Q: The target is an acyl carrier protein from Eubacteriales: MSIKNEILTLIKSKTKLSSSVTETTHLYKDLHFDSLSYVSLLMAVENHFNVTIGLPEMGRCLVVGQMIELVEEKIRRE

The starting antibody Fv, numbered sequentially along each chain, heavy (HC) and light (LC), is: VH: QVQLQQSDAELVKPGASVKISCKASGYVSTRLPVHWAKQKPEQGLEWIGYIRPNNGETKYNEKFKGKATLTADKSSSTAYMQLNSLTSEDSAVYFCKRLSLGHWGQGTTLTVSS VL: DIQMTQSPASLSVSVGETVTITCRASENINGFLAWYQQKQGKSPQLLVYAGDMLADGVPSRFSGSGSGTQYSLKINSLQSEDFGSYYCQHFKNNPWTFGGGTRLEIK

Computed backbone of the complex, before any changes:
């Protein structure tokens, strides 16, 4: 809930598109991220939540809902 | 449902210190920061700072450095804010909340009076 | 420090009217902006985040808009439960400052 809202804020800060961002939104296809903006977003997420997103996990965050689930999983693991 | 329960209202004398608590009533990850804010009727809301309970990381609004000290006890799911060297300017309602956009506690009223 | 200038400070309006409240940031806050509603004697409740995203459970008559330094909260077809105080807050960087608030009163 609150984690979702904070992730959506971070995503919207990296795009100028005004369309609604939802859990089904694809960062590349729908919001036109490139590799630099995607890595920048992941670093912002890591810093904001104090979590680590490793290389094997980077391909699992291309859809907003996947990113939310991954961050929630990492937070639960403490 | 996780709720934040803050300690009761305090009436204290100038120069004293007070410690306000914020306890989670369910499971809350210790990675998530607990934020604190001050509200006076005529001055509105001010952000004080946050603490991450898992590692003790703190950030403070510069205005409150030296005034406020944030701590946390992971085993009791309780965060604390200590306010030092109290003056009438510290009389306010103080809130805790989880994350930047999370739920707020019910507030703790502090009255500093001689 | 990023300063948040919120206007108006108060409004007296009737049920059914449309209300717009504005916040201006002294610097670009890049959508790191939330709107809160606070009823007398209660804690603030999140209405809008990211400038224009409606929080879960908030009625669709509330909407947020804006970008950069200027943001607005709009309440269409005001209901009796909407009276209270409203605050914006940025959370771009330390310190995370609030607007001065808007008290919305029934006429």
């Amino acid at each position: 809930m609150s984690i979702k809202n904070e992730i959506l804020t971070l995503i919207k800060s990296k795009t100028k598109l005004s369309s609604s961002v939802t859990e089904t939104t694809h960062l590349y296809k729908d919001l036109h991220f490139d590799s630099l903006s995607y890595v920048s977003l992941l670093m912002a997420v890591e810093n904001h939540f104090n979590v680590t997103i490793g290389l094997p996990e980077m391909g699992r965050c291309l859809v907003v809902g996947q990113m939310i689930e991954l961050v929630e999983e990492k937070i639960r693991r403490e | 449902q996780v709720q934040l329960q803050q300690s009761d209202a305090e009436l204290v004398k100038p120069g004293a210190s007070v410690k306000i608590s914020c306890k989670a009533s369910g499971y809350v990850s210790t990675r998530l920061p607990v934020h604190w804010a001050k509200q006076k009727p005529e001055q509105g809301l001010e952000w004080i700072g946050y603490i991450r309970p898992n590692n003790g990381e703190t950030k403070y609004n510069e205005k409150f450095k030296g005034k406020a000290t944030l701590t946390a006890d992971k085993s009791s799911s309780t965060a604390y804010m200590q306010l030092n060297s109290l003056t009438s300017e510290d009389s306010a309602v103080y809130f805790c909340k989880r994350l930047s956009l999370g739920h707020w506690g019910q507030g703790t009223t502090l009255t500093v009076s001689s | 420090d990023i300063q948040m200038t919120q206007s108006p400070a108060s409004l007296s309006v009737s049920v059914g009217e449309t209300v717009t409240i504005t916040c201006r940031a002294s610097e670009n806050i890049n959508g790191f902006l939330a709107w809160y509603q606070q009823k007398q004697g209660k804690s603030p409740q999140l209405l809008v985040y990211a400038g224009d995203m409606l929080a879960d459970g908030v009625p669709s008559r509330f909407s947020g808009s804006g970008s950069g330094t200027q943001y607005s909260l709009k309440i269409n077809s005001l209901q009796s439960e909407d009276f209270g105080s409203y605050y914006c807050q940025h959370f771009k960087n330390n310190p995370w400052t609030f607007g001065g608030g808007t008290r919305l009163e029934i006429k």

A: All structures and outcomes here are computed predictions, with no experimental confirmation.

Q: What does HC Ser29Tyr/Leu99Ser do?

A: HC Ser29, in CDR-H1, hydrogen-bonds to the target's Ile75 backbone, while HC Leu99, in CDR-H3, touches target Ser2 and Glu6. The variant is predicted to bind better and becomes the current lead. The tyrosine rests against target Ile75 and Arg76, and the new serine hydrogen-bonds to Glu6. A hydroxyl plausibly suits that carboxylate better than leucine, though either mutation could be responsible.

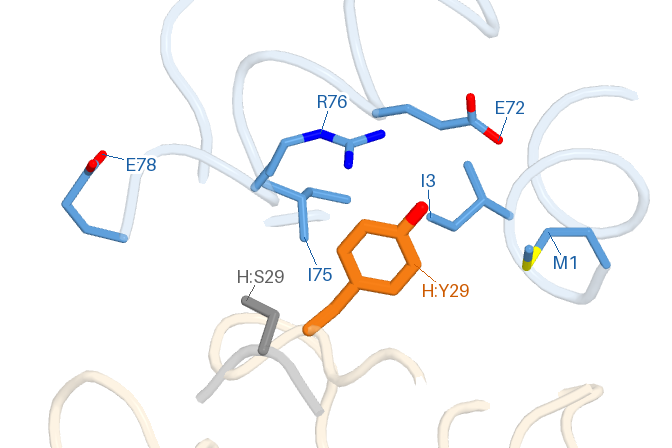
HC Ser29Tyr near target Ile75 and Arg76, with the old side chain gray, the new one orange and target residues blue. Each close-up shows one of several predicted models, with close polar atoms joined by dashes; some don't hold up in repeat predictions, and the text doesn't count them.

Q: What about LC Phe32Tyr/Ala50Glu?

A: LC Phe32, in CDR-L1, covers target Thr9, Leu10 and Ser13, and LC Ala50, in CDR-L2, meets target Thr9 and Lys12. Predicted binding is far worse. The variant cannot be placed reliably, so contacts offer no explanation.

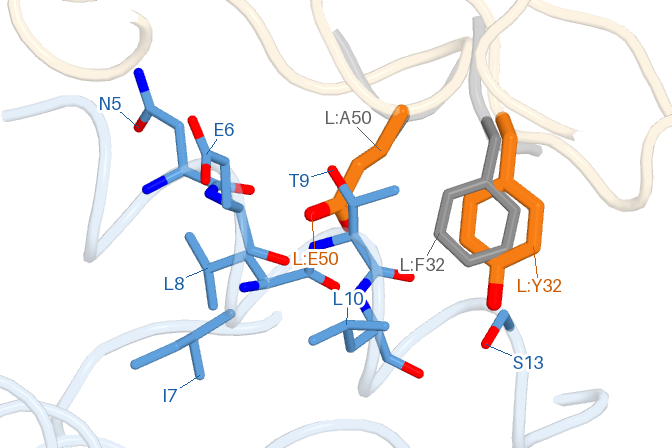
LC Phe32Tyr/Ala50Glu laid onto the earlier design's pose, near target Thr9, Leu10 and Ser13.

Q: And HC Gly56Asp/LC Phe32Leu?

A: HC Gly56, in CDR-H2, has no lasting contact, while LC Phe32 lies along the target helix. Predicted binding is about unchanged, so the current lead stays. Leucine keeps target Thr9 and Ser13 but misses Leu10, suggesting that the ring is dispensable.

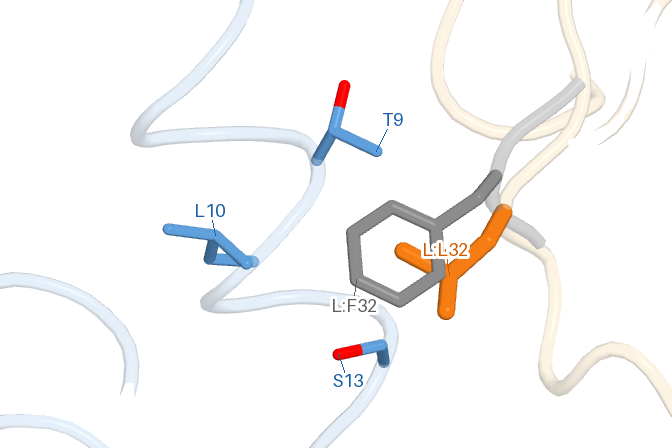
LC Phe32Leu beside target Thr9, Leu10 and Ser13.

Q: How does HC Tyr29Ser/Ser100Ala fare?

A: HC Tyr29 touches target Ile75 and Arg76, and HC Ser100 bonds through its backbone to target Glu6. The variant is predicted to bind about as well and is not kept. Serine restores the bond to target Ile75, while alanine preserves the one to Glu6, which needs no hydroxyl. The tyrosine therefore seems optional.

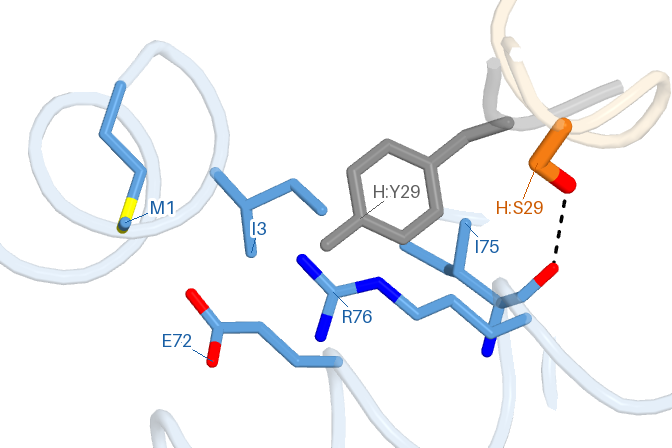
HC Tyr29Ser near target Ile75 and Arg76.

Q: What happens with LC Gly31Asn/Pro95Ile?

A: LC Gly31, in CDR-L1, grazes target Thr9, and LC Pro95, in CDR-L3, has no stable contact. This pair is predicted to bind better and becomes the current lead. The asparagine hydrogen-bonds to the target's Lys12 backbone, although LC Asn30 loses its bond to target Ser13. The new bond may help, but so might an indirect effect of the isoleucine, which stays off the target.

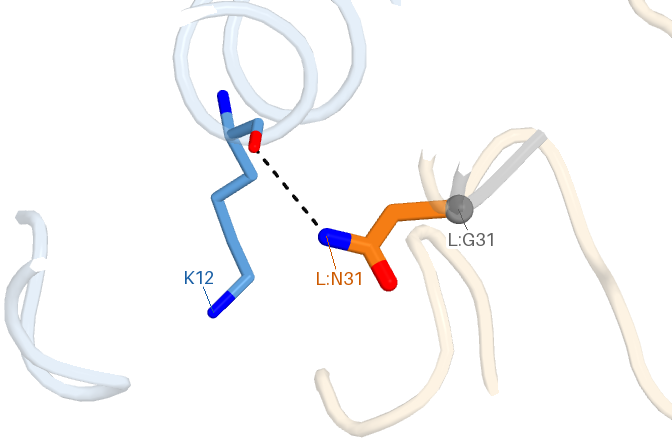
LC Gly31Asn beside target Lys12.

Q: What about HC Arg31Asn/LC Phe32Gly?

A: HC Arg31, in CDR-H1, bonds to the target's Asn50 backbone, and LC Phe32 covers target Thr9, Leu10 and Ser13. Modelled binding holds level, and neither mutation is kept. Asparagine leans on target Ile75 and Glu78, while glycine hardly reaches Thr9. New contacts of LC Asn31 with target Lys12 and LC Phe91 with target His48 may compensate.

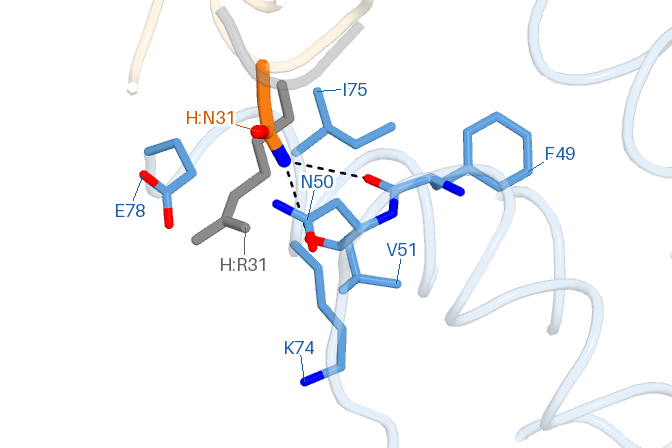
HC Arg31Asn among target Asn50, Ile75 and Glu78.

Q: And HC Leu32Met/Ser100Asp?

A: HC Leu32, in CDR-H1, sits against target Phe49 and Ile75, and the HC Ser100 backbone holds target Glu6. The variant is predicted to bind far worse. Methionine keeps its neighbors, but aspartate shifts to target Ile3, and HC positions 99 to 101 lose their hydrogen bonds to target Glu6. Repulsion between the carboxylates is a plausible cause, though not isolated.

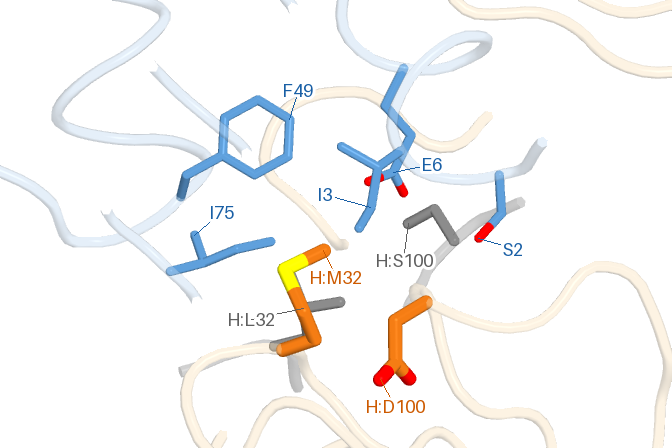
HC Leu32Met/Ser100Asp with target Ile3, Glu6, Phe49 and Ile75.

Q: What does LC Phe32Leu/Phe91Tyr do?

A: Both phenylalanines touch target Thr9, LC Phe91 from CDR-L3. Predicted binding gets worse. Leucine again misses target Leu10, tyrosine adds a hydrogen bond to Thr9, and HC Leu32 loses target Ile75. The new bond may not repay a shift in the overall fit.

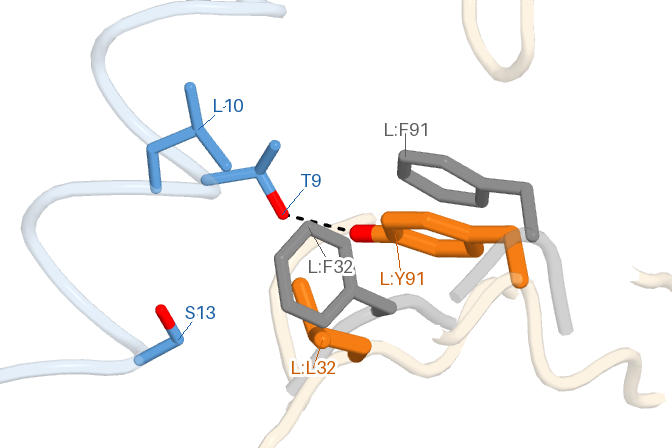
LC Phe32Leu/Phe91Tyr beside target Thr9, Leu10 and Ser13.

Q: How about HC Gly102Glu/LC Met53Glu?

A: HC Gly102, in CDR-H3, brushes target Ser2 and Glu6, while LC Met53, in CDR-L2, lies against target Lys12. This variant is predicted to bind worse. LC Glu53 forms a salt bridge with that lysine, but HC Glu102 finds no steady partner, and HC Ser99 and Ser100 lose their bonds to target Glu6. Disturbing that loop probably outweighs the charge pairing.

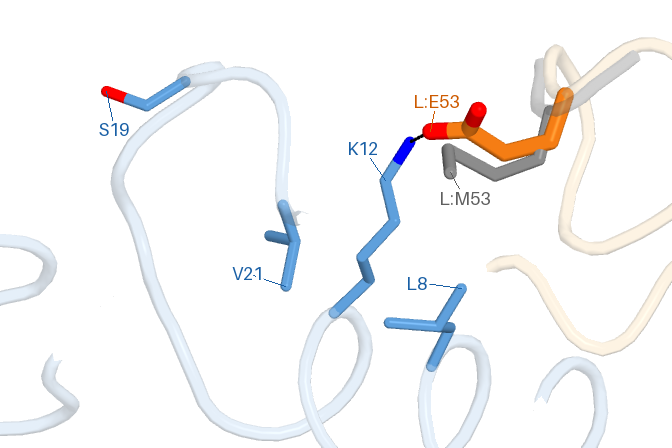
LC Met53Glu near target Leu8 and Lys12.

Q: And HC Asn55Gly/Gly102Ser?

A: HC Asn55, in CDR-H2, just reaches target Asn50, and HC Gly102 skims target Ser2 and Glu6. The prediction is for worse binding. Neither replacement holds a contact, and the same bonds to target Glu6 vanish. Even a small, neutral side chain may disrupt a loop shape that glycine allows.

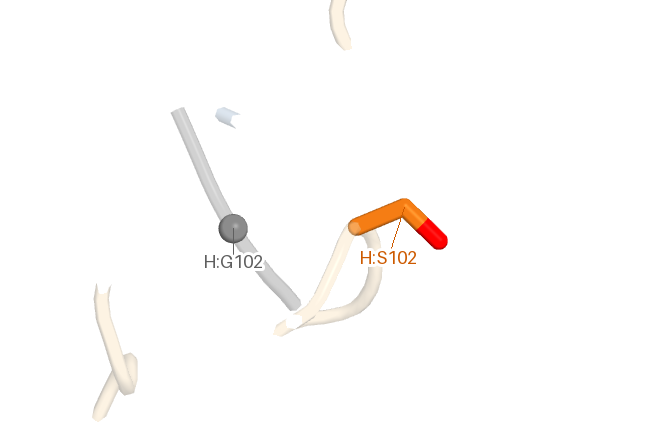
HC Gly102Ser, with the old binder laid onto the new pose and no target residue close enough to draw.

Q: What happens with HC Gly102Asn/LC Phe32Tyr?

A: The glycine lies near target Ser2 and Glu6, and the phenylalanine on Thr9, Leu10 and Ser13. Together the mutations are predicted to worsen binding. Tyrosine keeps the ring's contacts and hydrogen-bonds to target Ser13. Asparagine has no lasting contact, and HC Ser99 and Ser100 again lose their bonds to target Glu6, which is the likelier cost.

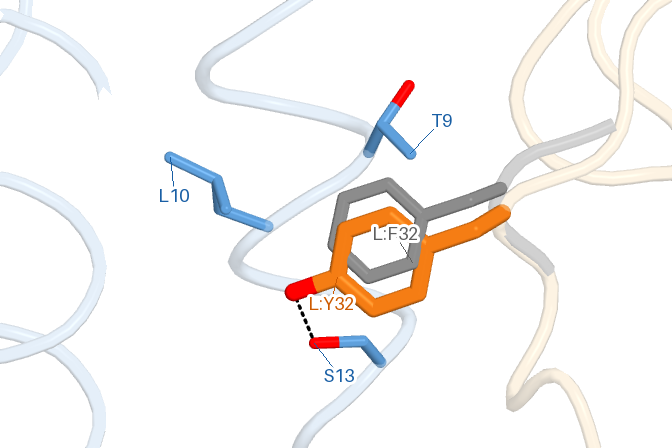
LC Phe32Tyr beside target Thr9, Leu10 and Ser13.

Q: What about LC Tyr49Asn/Asp56Thr?

A: LC Tyr49, a framework residue, hydrogen-bonds to target Asn5 and lies across Asn5 and Leu8. LC Asp56, in CDR-L2, has no steady contact. The variant is predicted to bind far worse. Asparagine bonds to the target's Asn5 backbone and Thr9, threonine stays clear, and LC Asn31 loses its bond to target Lys12. Small polar contacts apparently cannot replace the ring's broad surface.

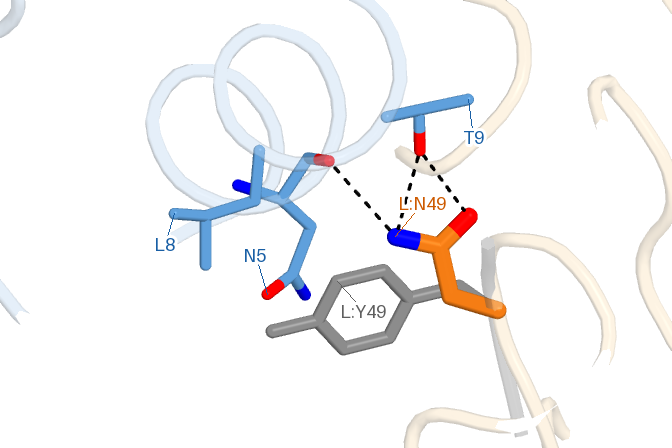
LC Tyr49Asn with target Asn5, Leu8 and Thr9.

Q: How does HC Arg31Leu/Gly102Leu fare?

A: The arginine bonds to the target's Asn50 backbone, and the glycine grazes target Ser2 and Glu6. Far worse binding is predicted. HC Leu31 touches target Asn50, Ile75 and Glu78 without that bond, and HC Leu102 only brushes target Met1. HC Ser99 and Ser100 lose their bonds to target Glu6, so both sites may contribute.

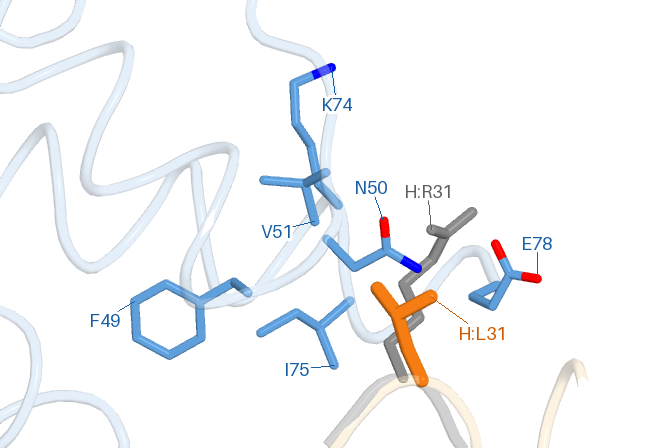
HC Arg31Leu among target Asn50, Ile75 and Glu78.

Q: And HC Gly102Ala/LC Asn94Leu?

A: HC Gly102 skims target Ser2 and Glu6, while LC Asn94, in CDR-L3, bonds to the target's His48 backbone. This pair is predicted to bind worse. Leucine touches that histidine but has no polar group for the bond. Alanine makes no steady contact, and HC Ser100 and Leu101 lose their backbone bonds to target Glu6, so even a methyl group may unsettle the loop.

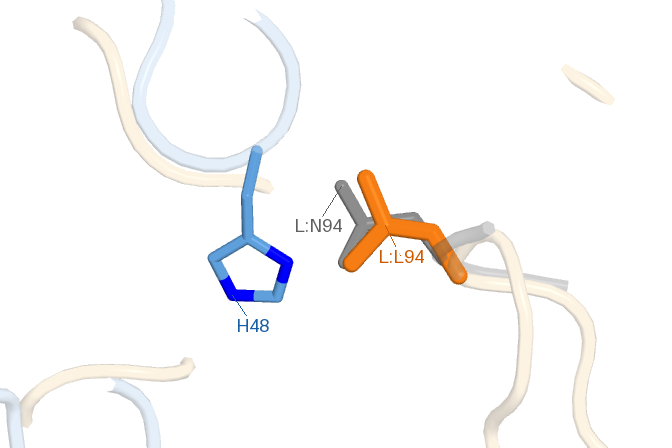
LC Asn94Leu beside target His48.

Q: What does LC Phe32Leu/Met53Leu do?

A: LC Phe32 covers target Thr9, Leu10 and Ser13, and LC Met53 meets target Lys12. The variant is predicted to bind better and becomes the current lead. LC Leu32 keeps target Thr9 and Ser13, while LC Leu53 reaches target Leu8 as well as Lys12. LC Phe91 also gains target His48. Added hydrophobic contact with target Leu8 is a plausible reason, although neither mutation appears alone.

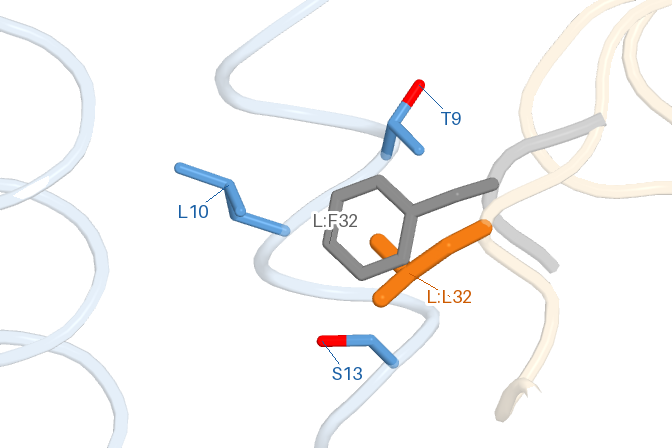
LC Phe32Leu against target Thr9, Leu10 and Ser13.

Q: What about HC Val28Thr/LC Asp56Asn?

A: HC Val28, in CDR-H1, grazes target Glu78, and LC Asp56 now just reaches target Met1. Predicted binding is essentially unchanged, and the current lead stays. Neither replacement holds a contact, as might be expected at the interface's edge.

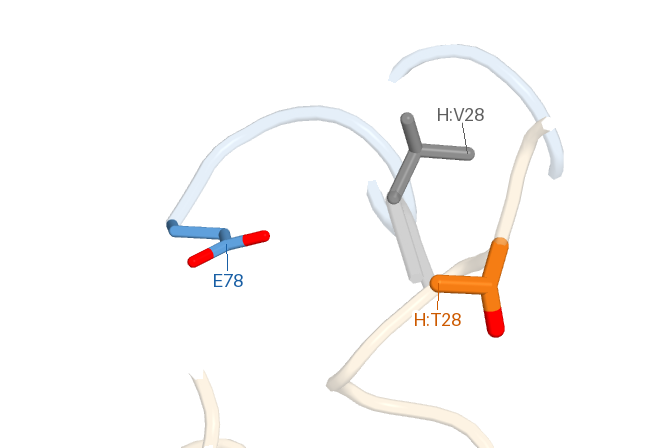
HC Val28Thr near target Glu78.

Q: Which design comes out best overall?

A: It carries HC Ser29Tyr/Leu99Ser and LC Gly31Asn/Phe32Leu/Met53Leu/Pro95Ile. It is predicted to bind far better than the start, with a confidently modelled interface. Its sequence is: VH: QVQLQQSDAELVKPGASVKISCKASGYVYTRLPVHWAKQKPEQGLEWIGYIRPNNGETKYNEKFKGKATLTADKSSSTAYMQLNSLTSEDSAVYFCKRSSLGHWGQGTTLTVSS VL: DIQMTQSPASLSVSVGETVTITCRASENINNLLAWYQQKQGKSPQLLVYAGDLLADGVPSRFSGSGSGTQYSLKINSLQSEDFGSYYCQHFKNNIWTFGGGTRLEIK

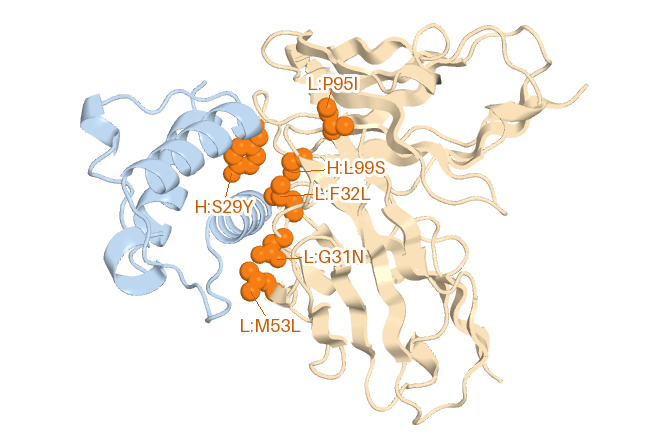
The final complex, with the target pale blue, the binder pale orange and side chains that differ from the start as orange spheres.

Q: What does this target want from a binder?

A: The predictions favor hydrogen bonds to target Glu6 from a small polar side chain at HC 99 and the backbone of HC 100 and 101. They favor keeping HC Gly102 and avoiding aspartate at HC 100: every variant that departs from this loses bonds to target Glu6 and is predicted to bind worse, though each carries another mutation.

Along the target helix from Asn5 to Ser13, they favor aromatic LC Tyr49, small LC Ala50, hydrophobic LC Leu53 and Phe91, and polar LC Asn31, with LC Asp52 pairing with target Lys12. Leucine suffices at LC 32. Elsewhere, the favored design sets hydrophobic HC Leu32 against target Ile3, Phe49 and Ile75, while HC Arg31 and LC Asn94 donate hydrogen bonds to the target backbone.

The predictions disfavor gaining a hydrogen bond or salt bridge at the expense of the bonds to target Glu6 or the aromatic cover over Asn5 and Leu8.